Nanobody designs against a bacterial four helix bundle protein

A methionine lay at the heart of the site, offering a hydrophobic side chain on a helical surface that also carried a tryptophan and scattered polar groups. The target was a bacterial four helix bundle protein, and the binder was a nanobody (VHH). Every structure here, and every gain or loss in binding, was estimated by computation rather than measured.

Target sequence: MKEQKFRKLDVWNKAMDFVEEVYEVTNKFPPKEMYGLTSQLRRSAISIAMNIAEGSGSGSDAEFNRFLNISLRSSYEVMCGIELARRLEYCNESQVDNLLKKCDELSAMISGLKKKLKADS

Starting nanobody: QLQLVESGGGLVQAGGSLRLSCTASGRPSMVGWFRQGPGKEREFVALIIVKFDYPYYADSVKGRFTISRDNAKNTLYLQMNSLKSEDTAVYYCAASREYIANLQGMDYWGKGTRVTVSS

The two are predicted to dock like this:
């Protein structure tokens, strides 16, 4: 169990790094978005990380899987918000491509962890 | 070294409100509240991710409890509204110097403050 806990820590650390990037990018958004797109992107990004953390502390693989579903849905919300930021010209193409790639990598890691939990149950 | 001191517990009627306080010496990365009811395991209630000043709640308390922090006083608050008998527990303030993947693994814990909700 220590090795699986350590692997969960790796994905969680990457999720927290991603949250920092989302905060950095959204700091440059217009102030009118403070309670709009900025807030939604930040909330969704944090949700990725925190649902991993809350789920890893649960008492069962089934409950952990439930939290990982929430993390995965939150990653899709971030992707949608990043795409909207591109259309509104708050982010340039390079910023969008970088964030979408990292978010996709997180989604793949979360999906992989979910599959591993089901295979072991 | 973080030291955590809770206060504000007591007896309150169902439907009522109570505000807990926790003074923290030091600068945690995560700080929050847990609770343990009679004969139950300790459970997560709420925390703040300090760097982002962002509150995060367990489903069982969303919409009823509000966590907040006064940075100038290094004080964490838990405003508990619409209290139910199920909220009866010892409430613990907890903190970690680093971000942790398992919330039950907080580095530092207070001694707790008792909240009793009567009908």
């Amino acid at each position: 169990m220590k090795e699986q806990k350590f692997r969960k820590l790796d994905v969680w650390n990457k999720a927290m790094d991603f949250v920092e990037e989302v905060y950095e990018v959204t700091n440059k958004f217009p102030p009118k978005e403070m309670y709009g797109l900025t807030s939604q992107l930040r909330r969704s990004a944090i949700s990725i990380a925190m649902n991993i953390a809350e789920g890893s502390g649960s008492g069962s693989d089934a409950e952990f899987n439930r939290f990982l579903n929430i993390s995965l849905r939150s990653s899709y919300e971030v992707m949608c918000g990043i795409e909207l930021a591109r259309r509104l010209e708050y982010c340039n193409e390079s910023q969008v491509d970088n964030l979408l790639k990292k978010c996709d990598e997180l989604s793949a890691m979360i999906s992989g962890l979910k599959k591993k939990l089901k295979a072991d149950s | 070294q973080l030291q955590l001191v809770e206060s504000g517990g007591g007896l309150v009627q169902a439907g009522g409100s109570l505000r807990l306080s926790c003074t923290a010496s030091g600068r945690p990365s995560m700080v929050g509240w847990f609770r343990q009811g009679p004969g139950k395991e300790r459970e997560f209630v709420a925390l703040i991710i300090v760097k982002f000043d962002y509150p995060y709640y367990a489903d069982s308390v969303k919409g009823r409890f509000t966590i907040s922090r006064d940075n100038a006083k290094n004080t964490l608050y838990l405003q508990m509204n619409s209290l139910k008998s199920e909220d009866t527990a010892v409430y613990y303030c907890a903190a970690s110097r680093e971000y942790i993947a398992n919330l039950q693994g907080m580095d530092y814990w207070g001694k707790g403050t008792r909240v009793t909700v009567s009908s």

Numbering ran sequentially along each chain, without an antibody scheme. In the starting model, the binder's M30, L47, I49, Y56 and L103 gathered around that methionine, target M50. Binder Y99 and A101 lay against target W12, binder F52 covered target V19, E20 and Y23, and binder K51 formed a salt bridge with E20. A script chose the changes and applied them to the best design so far, called the incumbent.

The first design, Y56F, was predicted to bind far worse than the start. Binder Y56 had rested against target M50 and E54 while hydrogen bonding to N51 and E54. With phenylalanine, the nanobody could not be placed with confidence. Since the change removed only a hydroxyl, the hydrogen bonds of that group were probably important.

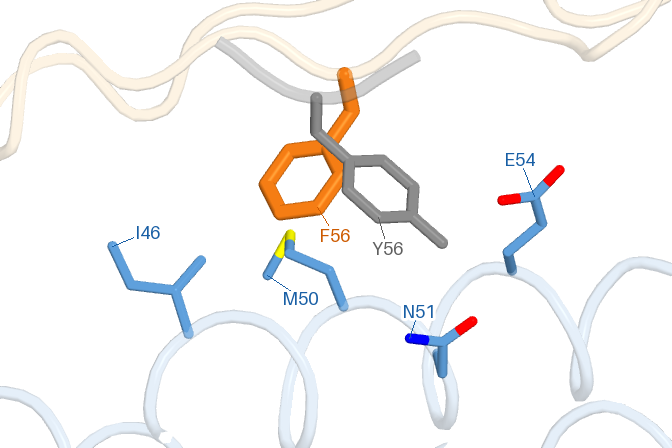
Y56F, with the old side chain in gray, the new one in orange, and target I46, M50, N51 and E54 in blue. Only one of the repeated predictions is pictured each time, with dashes for its possible hydrogen bonds; the text goes by what most predictions agree on, which may be fewer bonds.

I49F/Y56H was predicted to bind worse. Binder F49 kept the isoleucine's contact with target M50 and also reached M16. H56 still lay against target M50 and E54 and hydrogen bonded to E54, but the bond to N51 was gone, and binder L103 lost touch with M50. The shorter histidine may have done only part of the tyrosine's job, although the added bulk at 49 could also have been costly.

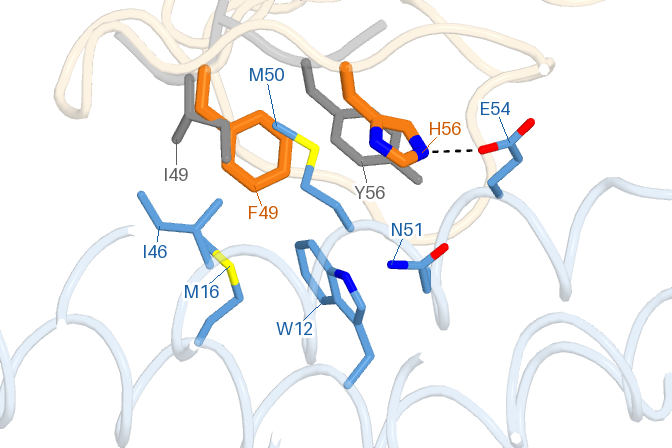
I49F and Y56H among target M16, M50, N51 and E54.

For Y54F/A101L, the prediction was also worse binding. Binder F54 met target R43 and I46 just as the tyrosine had. L101 kept the alanine's contacts with target L9 and W12 and spread onto I52, A53 and S56, but its backbone no longer hydrogen bonded to S56. Wider packing may have been a poor trade for that bond, though neither change was tested alone.

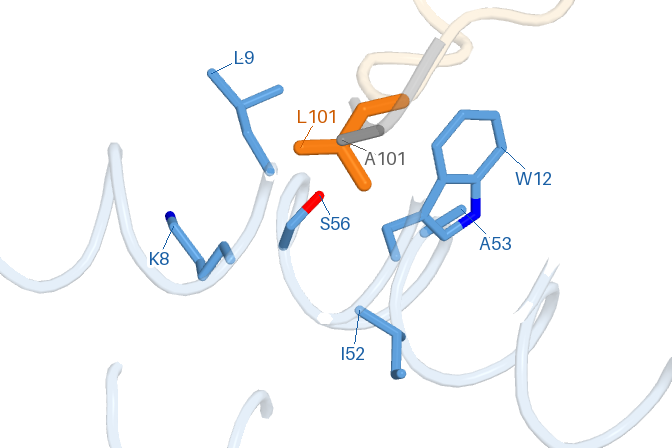
A101L beside target L9, W12, I52, A53 and S56.

L103M gave a design predicted to bind far worse. The binder's leucine had fitted against target M50, A53 and E54, whereas the methionine version had no reliable placement. Both side chains are hydrophobic, so this spot seemed to favor the branched shape of leucine over a longer, more flexible chain.

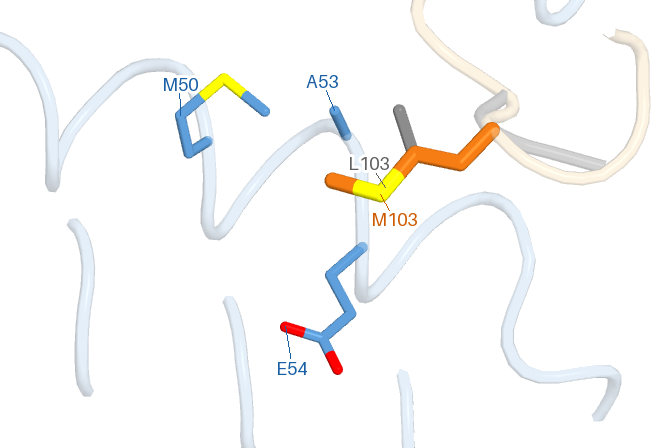
L103M next to target M50, A53 and E54.

With Y54T, the nanobody was again predicted to bind far worse, and the start remained the incumbent. Binder Y54 had lain across target R43 and I46. Threonine is shorter and branches close to the backbone, but no trustworthy complex emerged to show whether either property mattered.

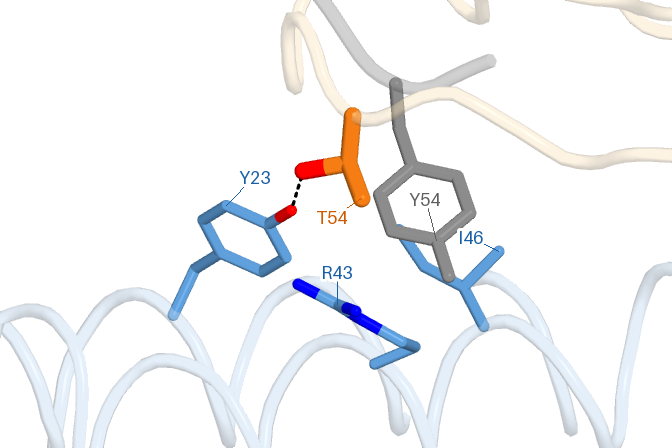
Y54T near target Y23, R43 and I46.

Y54A/A101Q was predicted to bind better and became the incumbent. Binder A54 gave up the contact with target R43 and only grazed Y23 and I46. Where A101 had touched target L9 and W12 and bonded through its backbone to S56, Q101 lay against K8 and W12 and hydrogen bonded to the L9 backbone. Binder L103 also slipped away from target M50. The glutamine's reach and polar tip may have outweighed these losses, but the credit could not be divided. An aromatic ring at 54 was evidently dispensable in this combination.

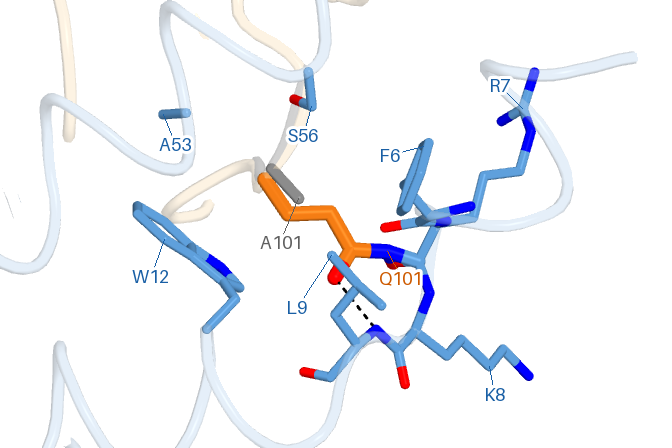
A101Q with target K8, L9, W12 and S56.

Built on that incumbent, M30V/Y99V/N102T was predicted to bind far worse. Binder M30 had touched target W12 and M50, Y99 had covered target W12 and M16, and N102 had leaned on target S56. The variant found no convincing position. Each replacement was short and branched near the backbone, which might have thinned the packing or strained the loops, but no single change could be blamed.

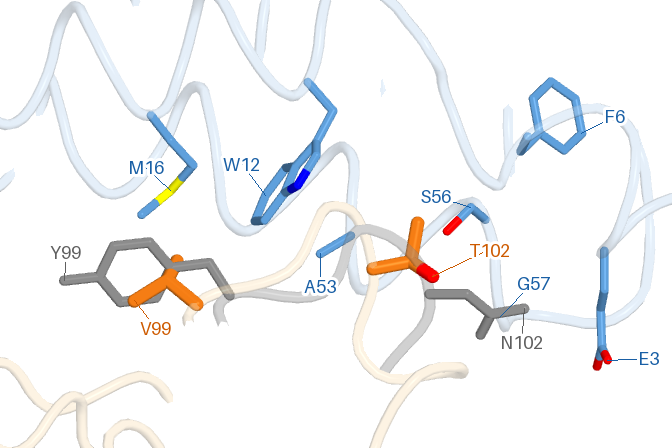
Y99V and N102T laid onto the earlier design's pose, with target W12, M16, S56 and G57.

Predicted binding was far worse for I49L/Y99G as well. Binder I49 had contacted target M50, and Y99 had contacted target W12 and M16, but the new model was too uncertain to read. Glycine left no side chain to meet the tryptophan and may have loosened the loop. The reshaped side chain at 49 could have contributed too.

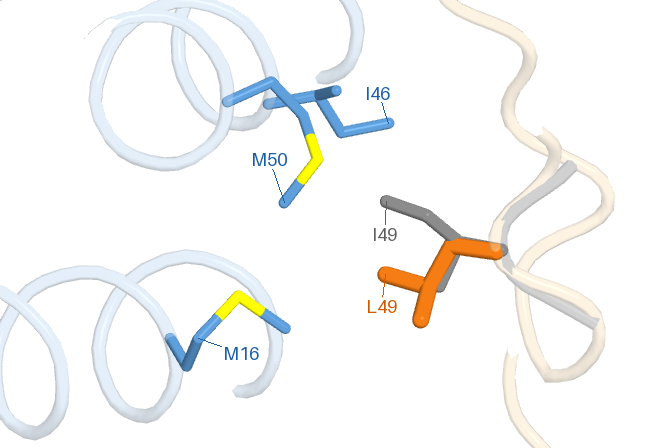
I49L superimposed on the earlier design's pose, near target M16, I46 and M50.

The F52S/Q101V design was predicted to bind far worse. It removed the binder ring that had spanned target V19, E20 and Y23, along with the glutamine that had touched target K8 and W12 and bonded to the L9 backbone. No dependable arrangement resulted. A small polar serine was unlikely to cover the same stretch of helix as phenylalanine, though its effect could not be separated from the valine's.

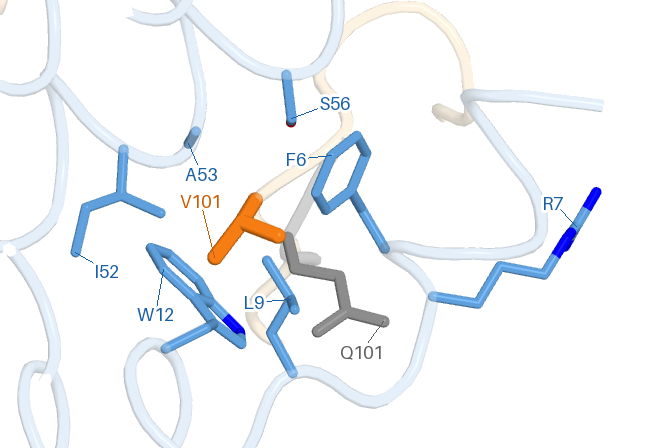
Q101V overlaid on the earlier design's pose, with target L9, W12, A53 and S56.

V31M/Q101A was predicted to bind worse than the incumbent. Binder position 31 made no lasting contact with the target as either residue. Alanine at 101 kept target W12 and regained the backbone bond to S56, but lost K8 and the bond to L9. Elsewhere, binder I49 picked up target M16, and binder Q104 parted from target G57. The cost could have come from the shorter side chain at 101, from an indirect effect of M31 on the fold, or from both.

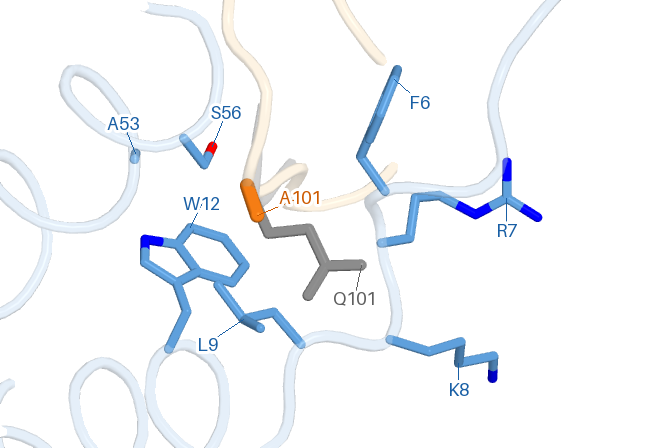
Q101A among target K8, L9, W12 and S56.

A54R, on its own, was predicted to bind far worse. The binder's alanine had only brushed target Y23 and I46, and with arginine the complex could not be modelled reliably. A long, positively charged side chain may have been crowded there or repelled by nearby target R43.

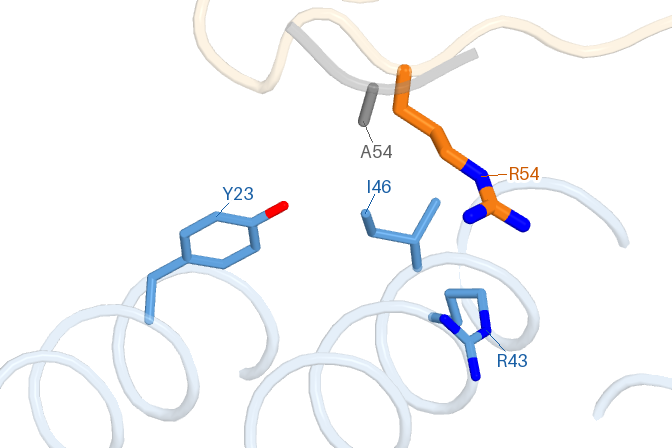
A54R beside target Y23, R43 and I46.

I100V, also a single change, was predicted to bind better and was carried forward with Y54A/A101Q. Isoleucine and valine alike made only glancing contact with target W12 and A53. The difference appeared farther along the loop, where binder N102 gained a hydrogen bond to the backbone of target S56. Trimming the side chain perhaps let the loop settle more favorably against the helix.

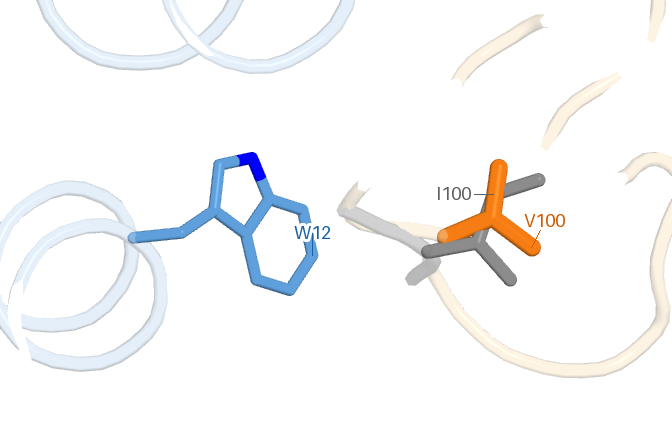
I100V near target W12.

Against this new incumbent, Y56M was predicted to bind far worse. The binder's tyrosine had combined packing against target M50 and E54 with hydrogen bonds to N51 and E54, and without it the binding mode was unresolved. Methionine, like phenylalanine, has no side-chain hydrogen bond donor, which strengthened the inference that this position needed one.

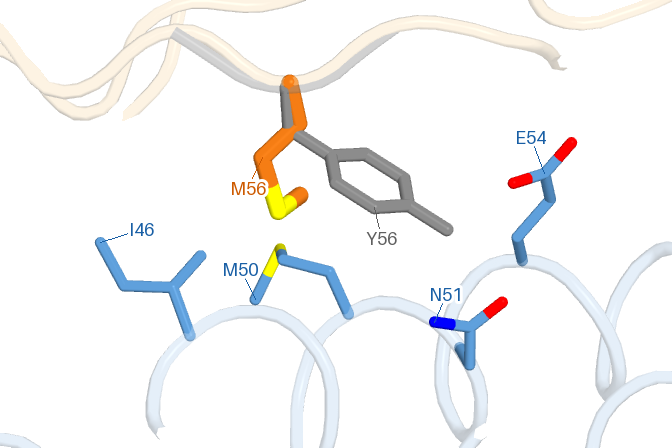
Y56M laid onto the earlier design's pose, with target I46, M50, N51 and E54.

Q104N led to worse predicted binding. Binder Q104 had rested on target G57, while the shorter asparagine hydrogen bonded to that residue's backbone instead, and binder A54 gained a contact with target I46. These contacts did not readily explain the result, which showed that a new hydrogen bond need not bring a net gain.

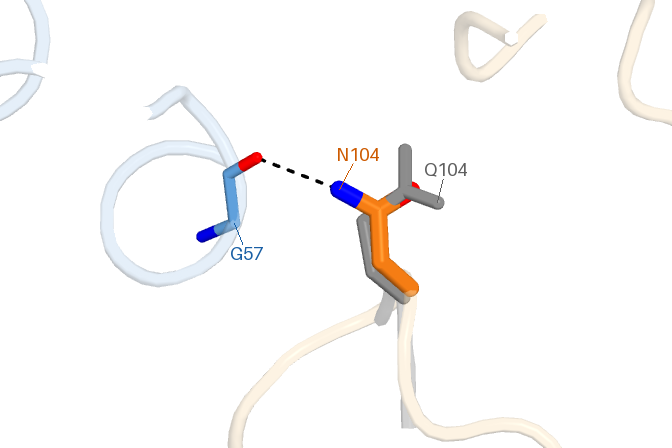
Q104N next to target G57.

I49M/F52R/Y99L was predicted to bind far worse. In the incumbent, binder I49 had met target M50, F52 had met target V19, E20 and Y23, and Y99 had met target W12 and M16. Altering these patches together left no credible complex. This was another setback involving the loss of F52, which was suggestive but did not isolate it.

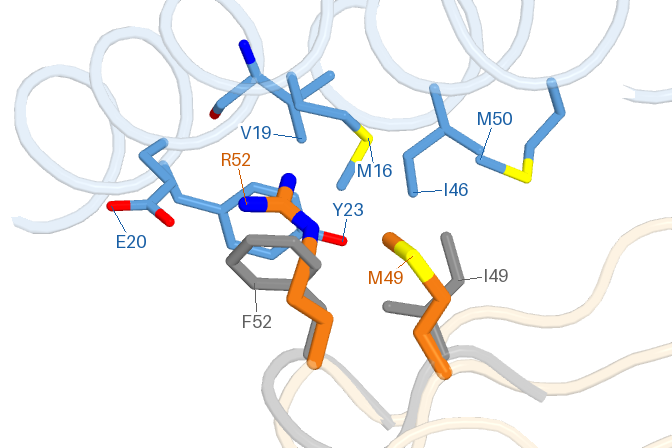
F52R and I49M superimposed on the earlier design's pose, with target V19, E20, Y23 and M50.

The prediction for Y99V/Q101Y/L103Y was likewise far worse binding. Besides the contacts of binder Y99 with target W12 and M16, the incumbent had Q101 against target L9 and W12, with hydrogen bonds to L9 and S56. Binder L103 lay on target A53 and E54 and bonded to A53 backbone to backbone. The variant's position was too uncertain to interpret, but the bulky tyrosines plausibly did not fit a loop running so close to the helices.

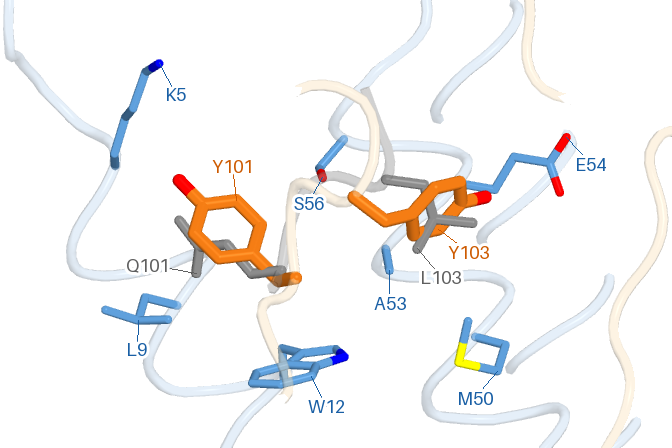
Q101Y and L103Y among target L9, W12, M50, A53, E54 and S56.

Y99L/Q101A/G105E was predicted to bind better and replaced the incumbent. Binder L99 held on to target W12 but gave up M16. A101 kept target W12 and its own backbone bond to S56 while losing L9. Position 105 had no persistent target contact as glycine or glutamate. These contacts did not account for the gain, and an effect of E105 on loop stiffness or charge was only a possibility. Y99L and Q101A had each appeared in a losing design, so their value could not be judged apart from the accompanying changes.

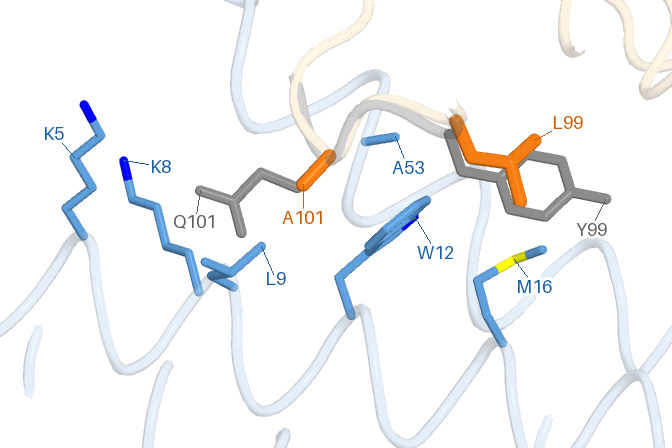
Q101A and Y99L with target L9, W12, M16 and A53.

That design was the best overall. It was predicted to bind far better than the start, and its interface was modelled with confidence. It carried Y54A/Y99L/I100V/G105E, with position 101 back at its original alanine.

Final nanobody: QLQLVESGGGLVQAGGSLRLSCTASGRPSMVGWFRQGPGKEREFVALIIVKFDAPYYADSVKGRFTISRDNAKNTLYLQMNSLKSEDTAVYYCAASRELVANLQEMDYWGKGTRVTVSS

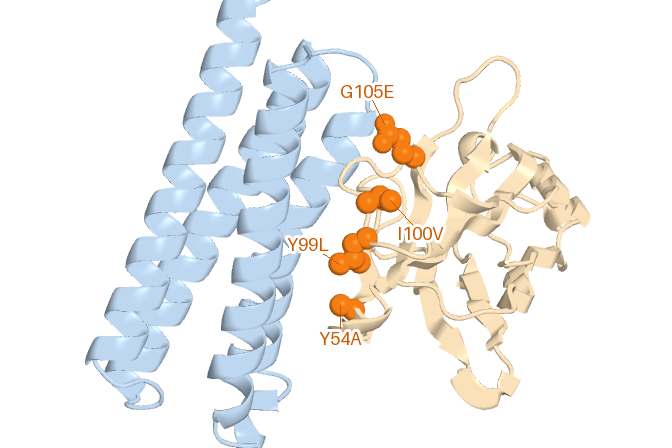
The whole final complex, with the target in pale blue, the binder in pale orange, and side chains that differ from the start as orange spheres.

For this target, the predictions favored a hydrophobic cradle around M50, supplied by binder M30, L47, I49, Y56 and L103. The clearest preferences were tyrosine at 56, whose hydroxyl could reach target N51 and E54, and leucine at 103. Binder F52 on target V19, E20 and Y23 survived in every improved design, although it was only ever changed alongside other residues. The salt bridge from binder K51 to target E20 and the contact of binder F44 with target E54 persisted but went untested.

The predictions also favored modest hydrophobic side chains at binder 99 to 101, near target W12, in a loop that hydrogen bonded to target A53, S56 and G57, largely through backbone atoms. Glutamine was preferred to asparagine at binder 104, and alanine was accommodated at 54. They argued against threonine or arginine at 54, losing the hydrogen bond donor at 56, and methionine at 103. Less certainly, because the changes came in groups, they also disfavored valine or glycine at 99 and large hydrophobic or aromatic residues at 101.